# Side-chain requirements of an antibody Fv against glycine cleavage system protein R

This site on glycine cleavage system protein R from Gammaproteobacteria posed a mixed chemical problem. A binder had to satisfy the backbone of an exposed strand edge, cover the aliphatic side chains between that strand and a helix, and accommodate acidic and polar groups on the helix surface. All structures and binding effects described here were computed, not measured.

Target sequence: MDHLVLTVIATDHPDLVERIAQCIASHGGNWLESRMSRMAGQFAGILRVAVPAEGYDELVEGLQGLSSH

Starting Fv: VH: QVQLQESGPGLVKPSETLSLTCTVSGGSIRAYYWSWIRQPPGKGLEWIGYIYYSGSTNYNPSLKSRVTISVDTAKNQFSLNLNSVTAADTAVYYCARMDDPNSNISVYSNNSFVWGQGTPVTVSS VL: DIVMTQSPLSLPVTPGEPASMSCRSSQSVLYDGVANFLDWYLQKPGQSPQLLIYLASRRLSGVSDRFSGSGSGTNFTLKISRVEAEDVGVYYCMQEVQTPLTFGPGTKVDIK

In silico complex, binder last:
């Protein structure tokens, strides 16, 4: 299991947290801890995730696919 | 383990184009953001720009008019072209795997911050 | 562009003793109250830069716990609790809160 840290800015993205959680779970990952504020679709924070080594790069690509610029 | 290796000519004539390639081994180029950074002799670090494998780029405004970064996913490589070089472009050039500060999701891991060994480039007649 | 400054530019150290260096940014690198997008690199002589600290205070896996980062907004500090000979090199801070990514001028750490 490898670890990664995410910073997430979801102020205008109400479903982003659920989509992140689904992406993590679909790659066999687990939330380890978070410092996040969730209120009415506004969300910002830092979370730490454990993920199997063999699914790692696919998870990163999946998470980057959820992001906006 | 992911490794990055720069390649290209070490000597380039003024007014010509500097072309470098970074080869990625031990991992896929289809994730992360891929940057070029340079360091003039005895000086600090200057970020040149990055590319995401889909072709999206972001360049340092100080170099934007002369810079093209491209990716070849079939070869697992990305490249730098810097046009119209002068002596001021003499530096060690690094490729690196980094993240995009404009993203609303940033991912940090040991694999997110891998640098090549650097390749020295001299611009001289 | 966010201008990064560092002090001191040269830091002579004695092995076994603590060392401390500062980084200041011209604009806040604290994004939306979430995180300070400030990284610390060490470039040892003849080597490429290596990341030590990300998000102001988080050590990269495998980095000695002798290194610690702190600060917020525009002012940041890197500390080495006990300097060792392999700590010699130039320490750069870098902001990644906005493009262009910018580095400080470096603090050169050398053994007295």
């Amino acid at each position: 299991m490898d670890h990664l840290v995410l910073t997430v800015i979801a102020t205008d993205h109400p479903d982003l947290v659920e989509r992140i959680a689904q992406c993590i779970a679909s790659h066999g990952g687990n939330w380890l801890e978070s410092r996040m504020s969730r209120m009415a679709g506004q969300f910002a924070g830092i979370l730490r995730v454990a993920v199997p080594a063999e699914g790692y790069d696919e998870l990163v690509e999946g998470l980057q696919g959820l992001s906006s610029h | 383990q992911v490794q990055l290796q720069e390649s290209g000519p070490g000597l380039v004539k003024p007014s010509e184009t500097l072309s470098l390639t970074c080869t990625v081994s031990g991992g896929s180029i289809r994730a992360y953001y891929w940057s070029w950074i340079r360091q003039p002799p005895g000086k600090g670090l200057e970020w040149i720009g990055y590319i995401y494998y889909s072709g999206s780029t972001n360049y340092n405004p100080s170099l934007k008019s002369r810079v093209t970064i491209s990716v070849d996913t079939a070869k697992n490589q990305f490249s730098l072209n810097l046009n119209s070089v002068t002596a001021a472009d003499t530096a060690v050039y690094y490729c690196a795997r980094m993240d995009d500060p404009n993203s609303n999701i940033s991912v940090y891991s040991n694999n997110s911050f891998v640098w090549g060994q650097g390749t020295p480039v001299t611009v001289s007649s | 562009d966010i201008v990064m400054t560092q002090s001191p530019l040269s830091l002579p150290v004695t092995p076994g003793e603590p060392a401390s260096m500062s980084c200041r940014s011209s604009q806040s690198v604290l994004y939306d109250g979430v995180a300070n997008f400030l990284d610390w690199y060490l470039q040892k002589p003849g080597q490429s830069p290596q990341l030590l600290i990300y998000l102001a205070s988080r050590r990269l896996s495998g980095v000695s716990d002798r290194f610690s980062g702190s600060g917020s907004g525009t002012n940041f500090t890197l500390k080495i609790s006990r300097v060792e000979a392999e700590d010699v090199g130039v320490y750069y801070c870098m902001q990644e809160v906005q493009t262009p990514l910018t580095f400080g001028p470096g603090t050169k750490v050398d053994i007295k």

Numbering ran sequentially along each chain, and residues without a VH or VL label belonged to the target. In the starting model, CDR-H3 paired with the strand at Val5, Thr7 and Ile9, CDR-H1 and CDR-H2 met the helix, and VL covered the sheet face. Each mutant was compared with the template, the best design up to that point.

## VH Phe32 and Asn52

Phenylalanine in place of VH Tyr32, with asparagine in place of VH Tyr52, reduced predicted binding. VH Tyr32 had hydrogen-bonded to Asp57 and rested on Val60, while VH Tyr52 lay against Gln64. The mutant could not be placed reliably, but losing a hydroxyl donor at one position and a ring at the other was a plausible cause.

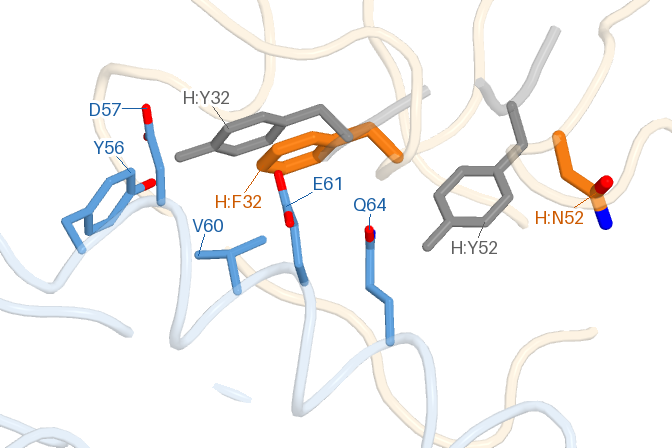
VH Phe32 and Asn52 near Asp57, Val60 and Gln64, with old side chains gray, new ones orange and target residues blue. Each close-up shows one of several predicted models, with close polar atoms joined by dashes; the text counts only contacts that most of the models share.

## VH Lys30 and Leu105

With lysine in place of VH Arg30 and leucine in place of VH Ile105, the mutant came out far behind in the prediction. The arginine had only grazed Glu61, whereas the isoleucine had contacted Ile20, Leu66 and Ser67. Altered branching in that recess seemed the likelier problem, although no dependable model emerged and the mutations were not separated.

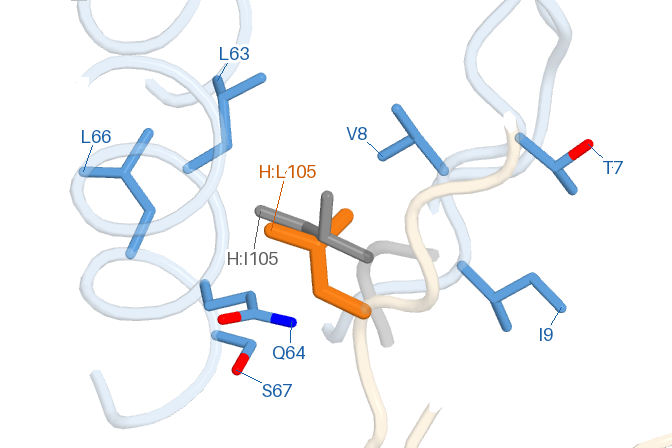
Leucine in place of VH Ile105, near Leu63, Leu66 and Ser67.

## VH Ile32 and VL Val54

Isoleucine in place of VH Tyr32 and valine in place of VL Tyr54 gave a much poorer predicted binder. Its binding mode was uncertain, but isoleucine could not reproduce the side-chain hydrogen bond to Asp57. VL Tyr54, a framework residue, had made only marginal contact with Val5.

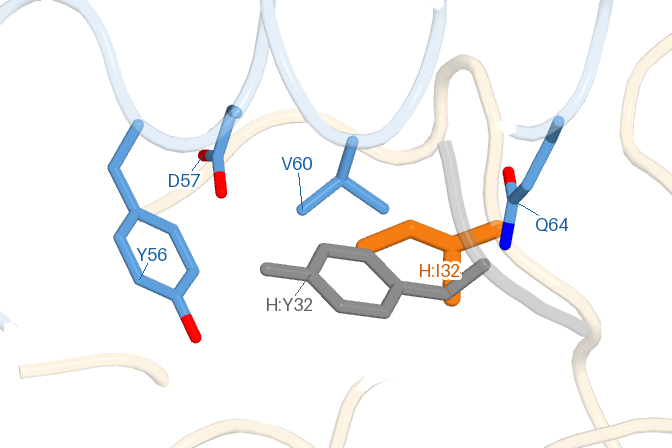
VH Ile32, overlaid on the template pose, near Tyr56, Asp57, Val60 and Gln64.

## VH Leu104

Leucine in place of VH Asn104 left predicted binding essentially unchanged. The backbone pairing with Ile9 survived, while the other hydrogen bonds to Ile9 and Ser68 gave way to packing against His13 and Leu16. Nonpolar contact apparently offset the polar losses. The template was kept.

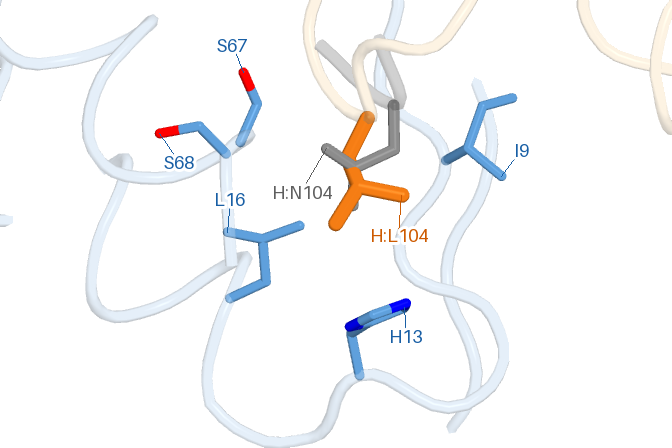
Leucine in place of VH Asn104, near Ile9, His13, Leu16 and Ser68.

## VH Met107 and VL Leu58

Methionine in place of VH Val107, with leucine in place of VL Arg58, was predicted to be neutral and was not retained. Methionine kept valine's contacts with Leu4, Leu6 and Val60 and also reached Leu63 and Gln64, but hydrogen bonds from VH Tyr32 to Gln64 and from VH Asn104 to Ile9 were lost. VL position 58 remained peripheral.

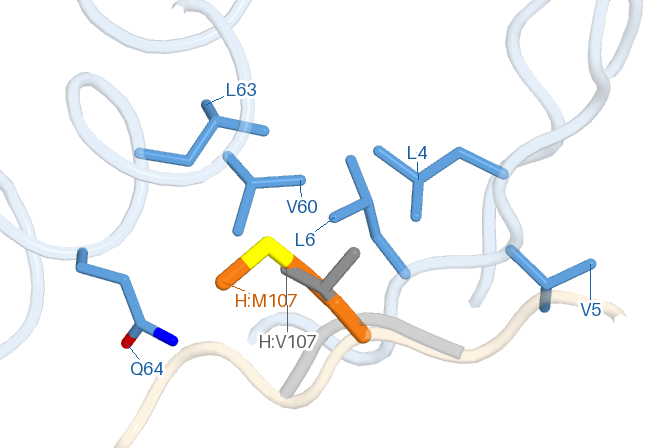
Methionine in place of VH Val107, among Leu4, Leu6, Val60 and Leu63.

## VH Ala32, Tyr104 and Asn107 with VL Thr34

Alanine in place of VH Tyr32, tyrosine in place of VH Asn104, asparagine in place of VH Val107 and threonine in place of VL Val34 were together predicted to be strongly deleterious. No reliable complex was obtained. Besides removing the partner of Asp57, the mutations introduced polar groups where valines had met the Leu4 pocket and the Ala44–Ile46 patch, probably at a desolvation cost.

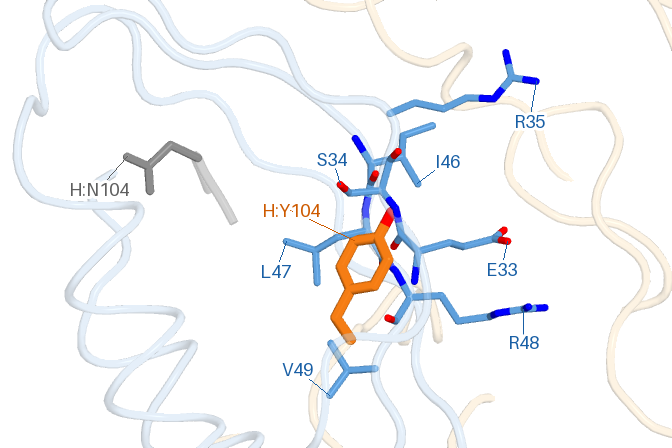
VH Tyr104, overlaid on the template pose, with Glu33–Arg35 and Ile46–Val49 drawn.

## VH Leu107

Leucine in place of VH Val107 was expected to reduce affinity. Valine had fitted against Leu4, Leu6 and Val60, and the mutant's position was uncertain. Because the longer, flexible methionine had been tolerated, leucine's branching seemed a likelier obstacle than its size.

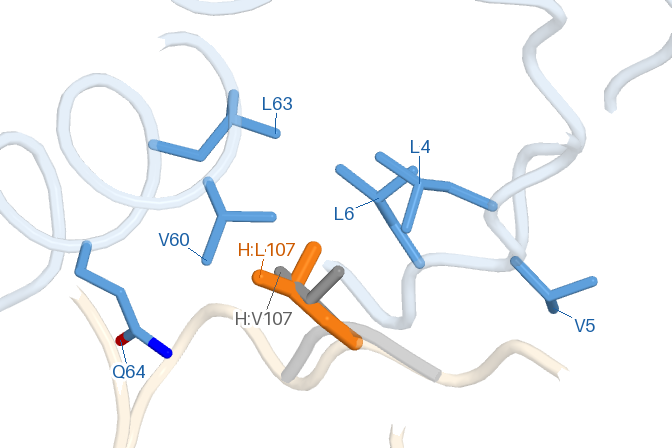
Leucine in place of VH Val107, near Leu4, Leu6 and Val60.

## VH Glu102 and Ile107 with VL Tyr32 and Ile34

Glutamate in place of VH Asn102, isoleucine in place of VH Val107, tyrosine in place of VL Asp32 and isoleucine in place of VL Val34 together improved predicted binding. This mutant became the template.

VH Ile107 kept valine's β-branching and contacted Leu4, Val60 and Leu63. Whereas VL Asp32 had only brushed Ala44, the tyrosine covered Ile9, Gln42 and Ala44 and hydrogen-bonded to Gln42. VL Ile34 added contact with Arg35, and VH Glu102 had no persistent partner. Broader nonpolar coverage probably helped, but no single mutation could be credited.

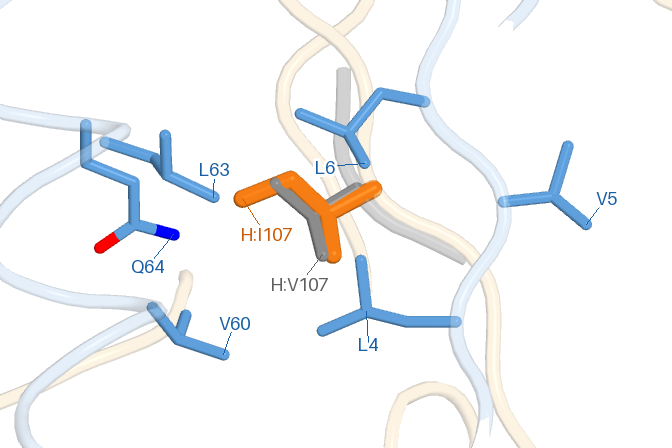
Isoleucine in place of VH Val107, among Leu4, Val60 and Leu63.

## VL Trp32

Predicted binding was about the same with tryptophan in place of VL Tyr32, so the tyrosine stayed. The indole still covered Ile9 and Gln42 but lost the Ala44 contact and the hydrogen bond. Aromatic coverage therefore appeared to matter more than the hydroxyl.

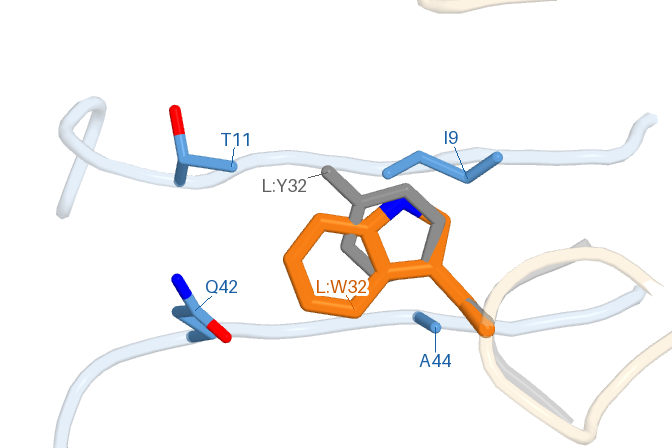
Tryptophan in place of VL Tyr32, near Ile9, Gln42 and Ala44.

## VH His106

Histidine in place of VH Ser106 came out ahead in the prediction and joined the template. Both residues paired with Thr7 through the backbone alone. Nearby, VL Ile34 shifted from Ile46 to Thr7 and VL Tyr32 lost its hydrogen bond to Gln42. The contacts did not explain the gain.

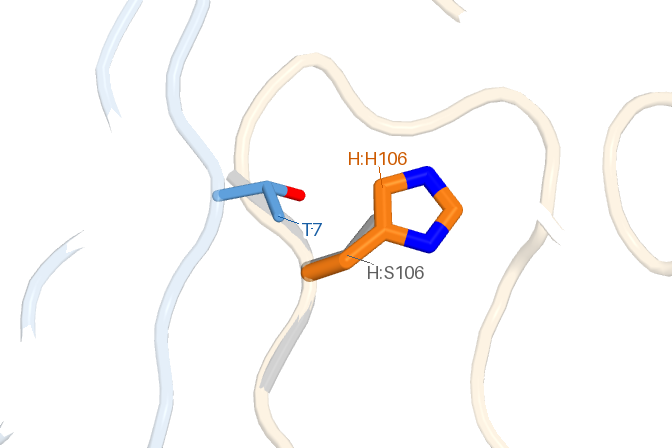
Histidine in place of VH Ser106, beside Thr7.

## VH Ile33, Arg104, Thr108 and Gly110

A VH mutant with isoleucine in place of Tyr33, arginine in place of Asn104, threonine in place of Tyr108 and glycine in place of Asn110 was a far poorer predicted binder. It yielded no trustworthy model. VH positions 33 and 110 had made little or no contact, so suspicion fell on the bulky charge beside Ile9 and the loss of the ring on Val5, although glycine might also have loosened the loop.

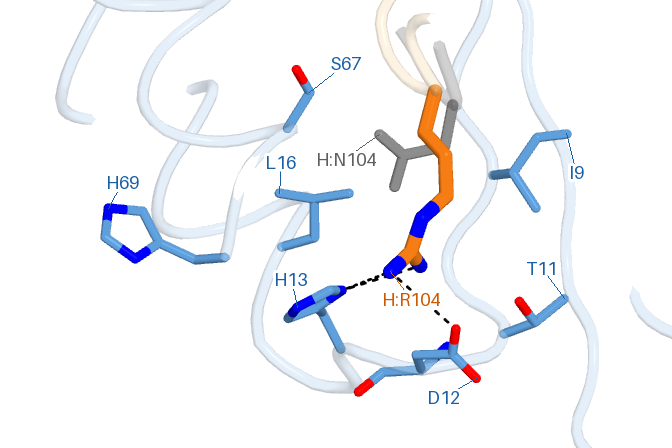
Arginine in place of VH Asn104, near Ile9, Asp12, His13 and Leu16.

## VH Val106 and Ile108

Valine in place of VH His106, with isoleucine in place of VH Tyr108, was predicted to be deleterious. Both backbone pairings persisted, but neither VH Ile108 nor VL Tyr54 packed against Val5, and VH Ile107 lost Leu4. Strand pairing evidently could not substitute for side-chain coverage.

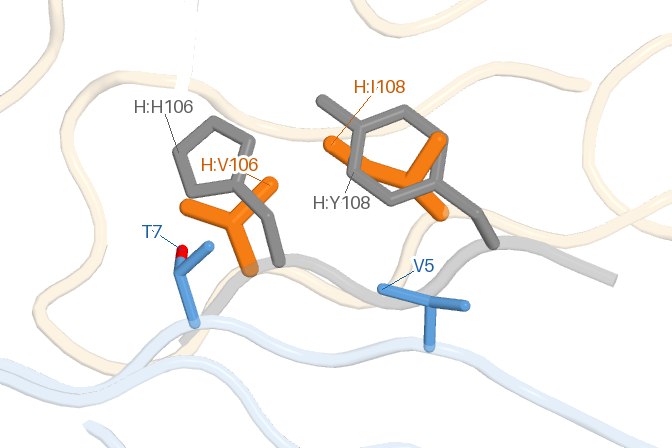
VH Val106 and Ile108 alongside Val5 and Thr7.

## VH Asp104 and Ile108

Aspartate in place of VH Asn104, again with isoleucine in place of VH Tyr108, was expected to reduce affinity sharply. Packing at Val5 and Leu4 was lost as before. Aspartate kept the backbone pairing with Ile9 but lost the additional hydrogen bond and packing there. The steeper decline suggested that a carboxylate, lacking the amide's donor, suited this partly nonpolar site poorly.

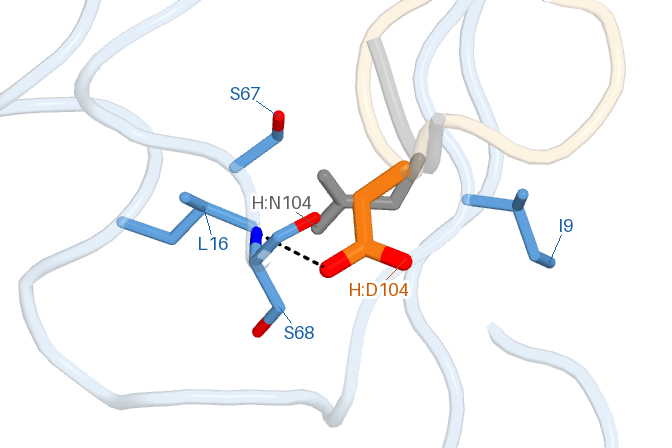
Aspartate in place of VH Asn104, near Ile9, Leu16 and Ser68.

## VH Lys32 and Met106

Lysine in place of VH Tyr32 and methionine in place of VH His106 came out behind in the prediction. Despite its positive charge, lysine did not engage Asp57. It only grazed Gln64, abandoning the tyrosine's contacts with Tyr56 and Val60. Methionine preserved the Thr7 pairing, though losing histidine may also have contributed.

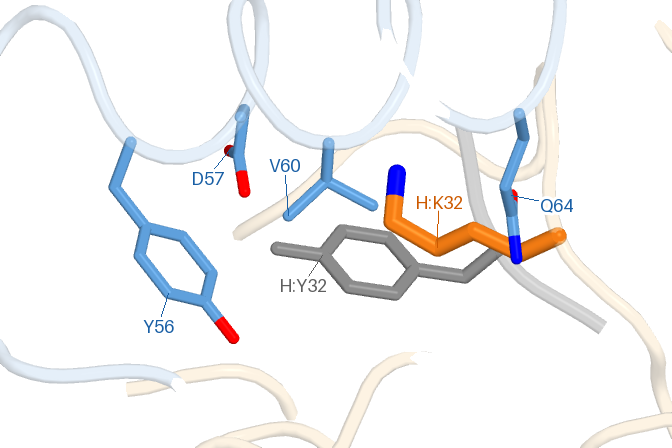
Lysine in place of VH Tyr32, near Tyr56, Asp57, Val60 and Gln64.

## VH Leu104 and VL Tyr37

Leucine in place of VH Asn104, with tyrosine in place of VL Phe37, was expected to enhance affinity, and both were retained. Leucine again traded polar contacts for packing against His13 and Leu16. VL Tyr37 kept the ring contact with Thr7 and added a hydrogen bond to it. Leucine's earlier neutrality pointed to the new hydroxyl, but the template had since changed and the tyrosine was never tested alone.

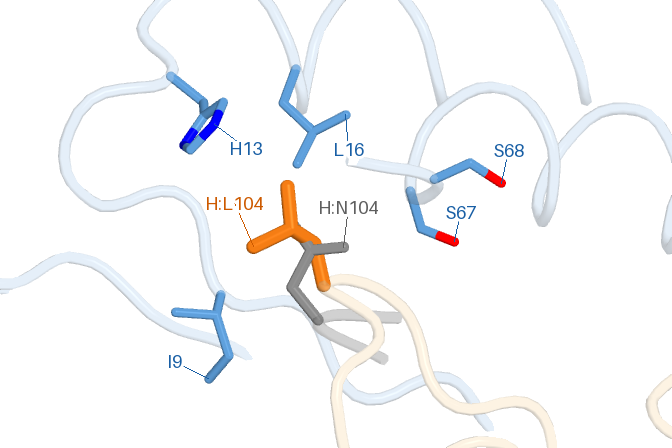
Leucine in place of VH Asn104, near Ile9, His13, Leu16 and Ser67.

## The resulting design

The best design carried VH Glu102, Leu104, His106 and Ile107 with VL Tyr32, Ile34 and Tyr37. It was a far better predicted binder than the starting Fv, although its interface was modelled with only moderate confidence.

Final Fv: VH: QVQLQESGPGLVKPSETLSLTCTVSGGSIRAYYWSWIRQPPGKGLEWIGYIYYSGSTNYNPSLKSRVTISVDTAKNQFSLNLNSVTAADTAVYYCARMDDPESLIHIYSNNSFVWGQGTPVTVSS VL: DIVMTQSPLSLPVTPGEPASMSCRSSQSVLYYGIANYLDWYLQKPGQSPQLLIYLASRRLSGVSDRFSGSGSGTNFTLKISRVEAEDVGVYYCMQEVQTPLTFGPGTKVDIK

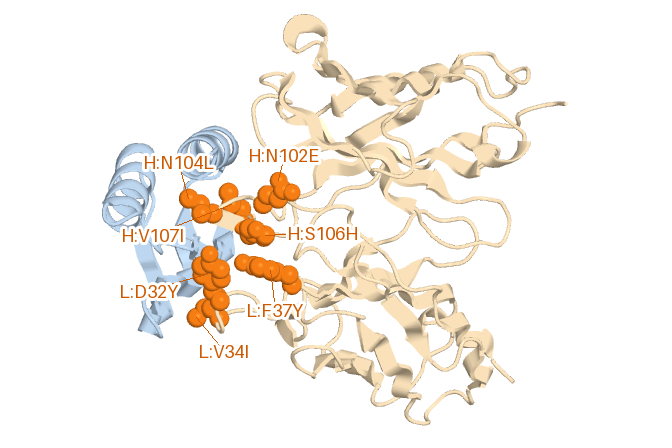
The final complex, with the target pale blue, the binder pale orange and side chains that differ from the start as orange spheres.

## What the predictions favored

The modelled interface rested on backbone pairing of VH positions 104, 106 and 108 with Ile9, Thr7 and Val5. Along this strand, the predictions favored leucine or asparagine at 104, histidine at 106 and tyrosine at 108, with isoleucines at 105 and 107 filling the space between sheet and helix.

On the helix, they favored keeping VH Tyr32, which offered a ring to Val60 and a hydrogen bond to Asp57. On the sheet face, they favored an aromatic residue at VL 32 over Ile9, an aliphatic one at VL 34 and tyrosine at VL 37 beside Thr7.

The clearest mutation to avoid was leucine in place of VH Val107. Charged residues at VH 104, leucine at VH 105, asparagine at VH 107 and replacements of VH Tyr32 or Tyr108 also accompanied poorer predicted binding, though always alongside other mutations.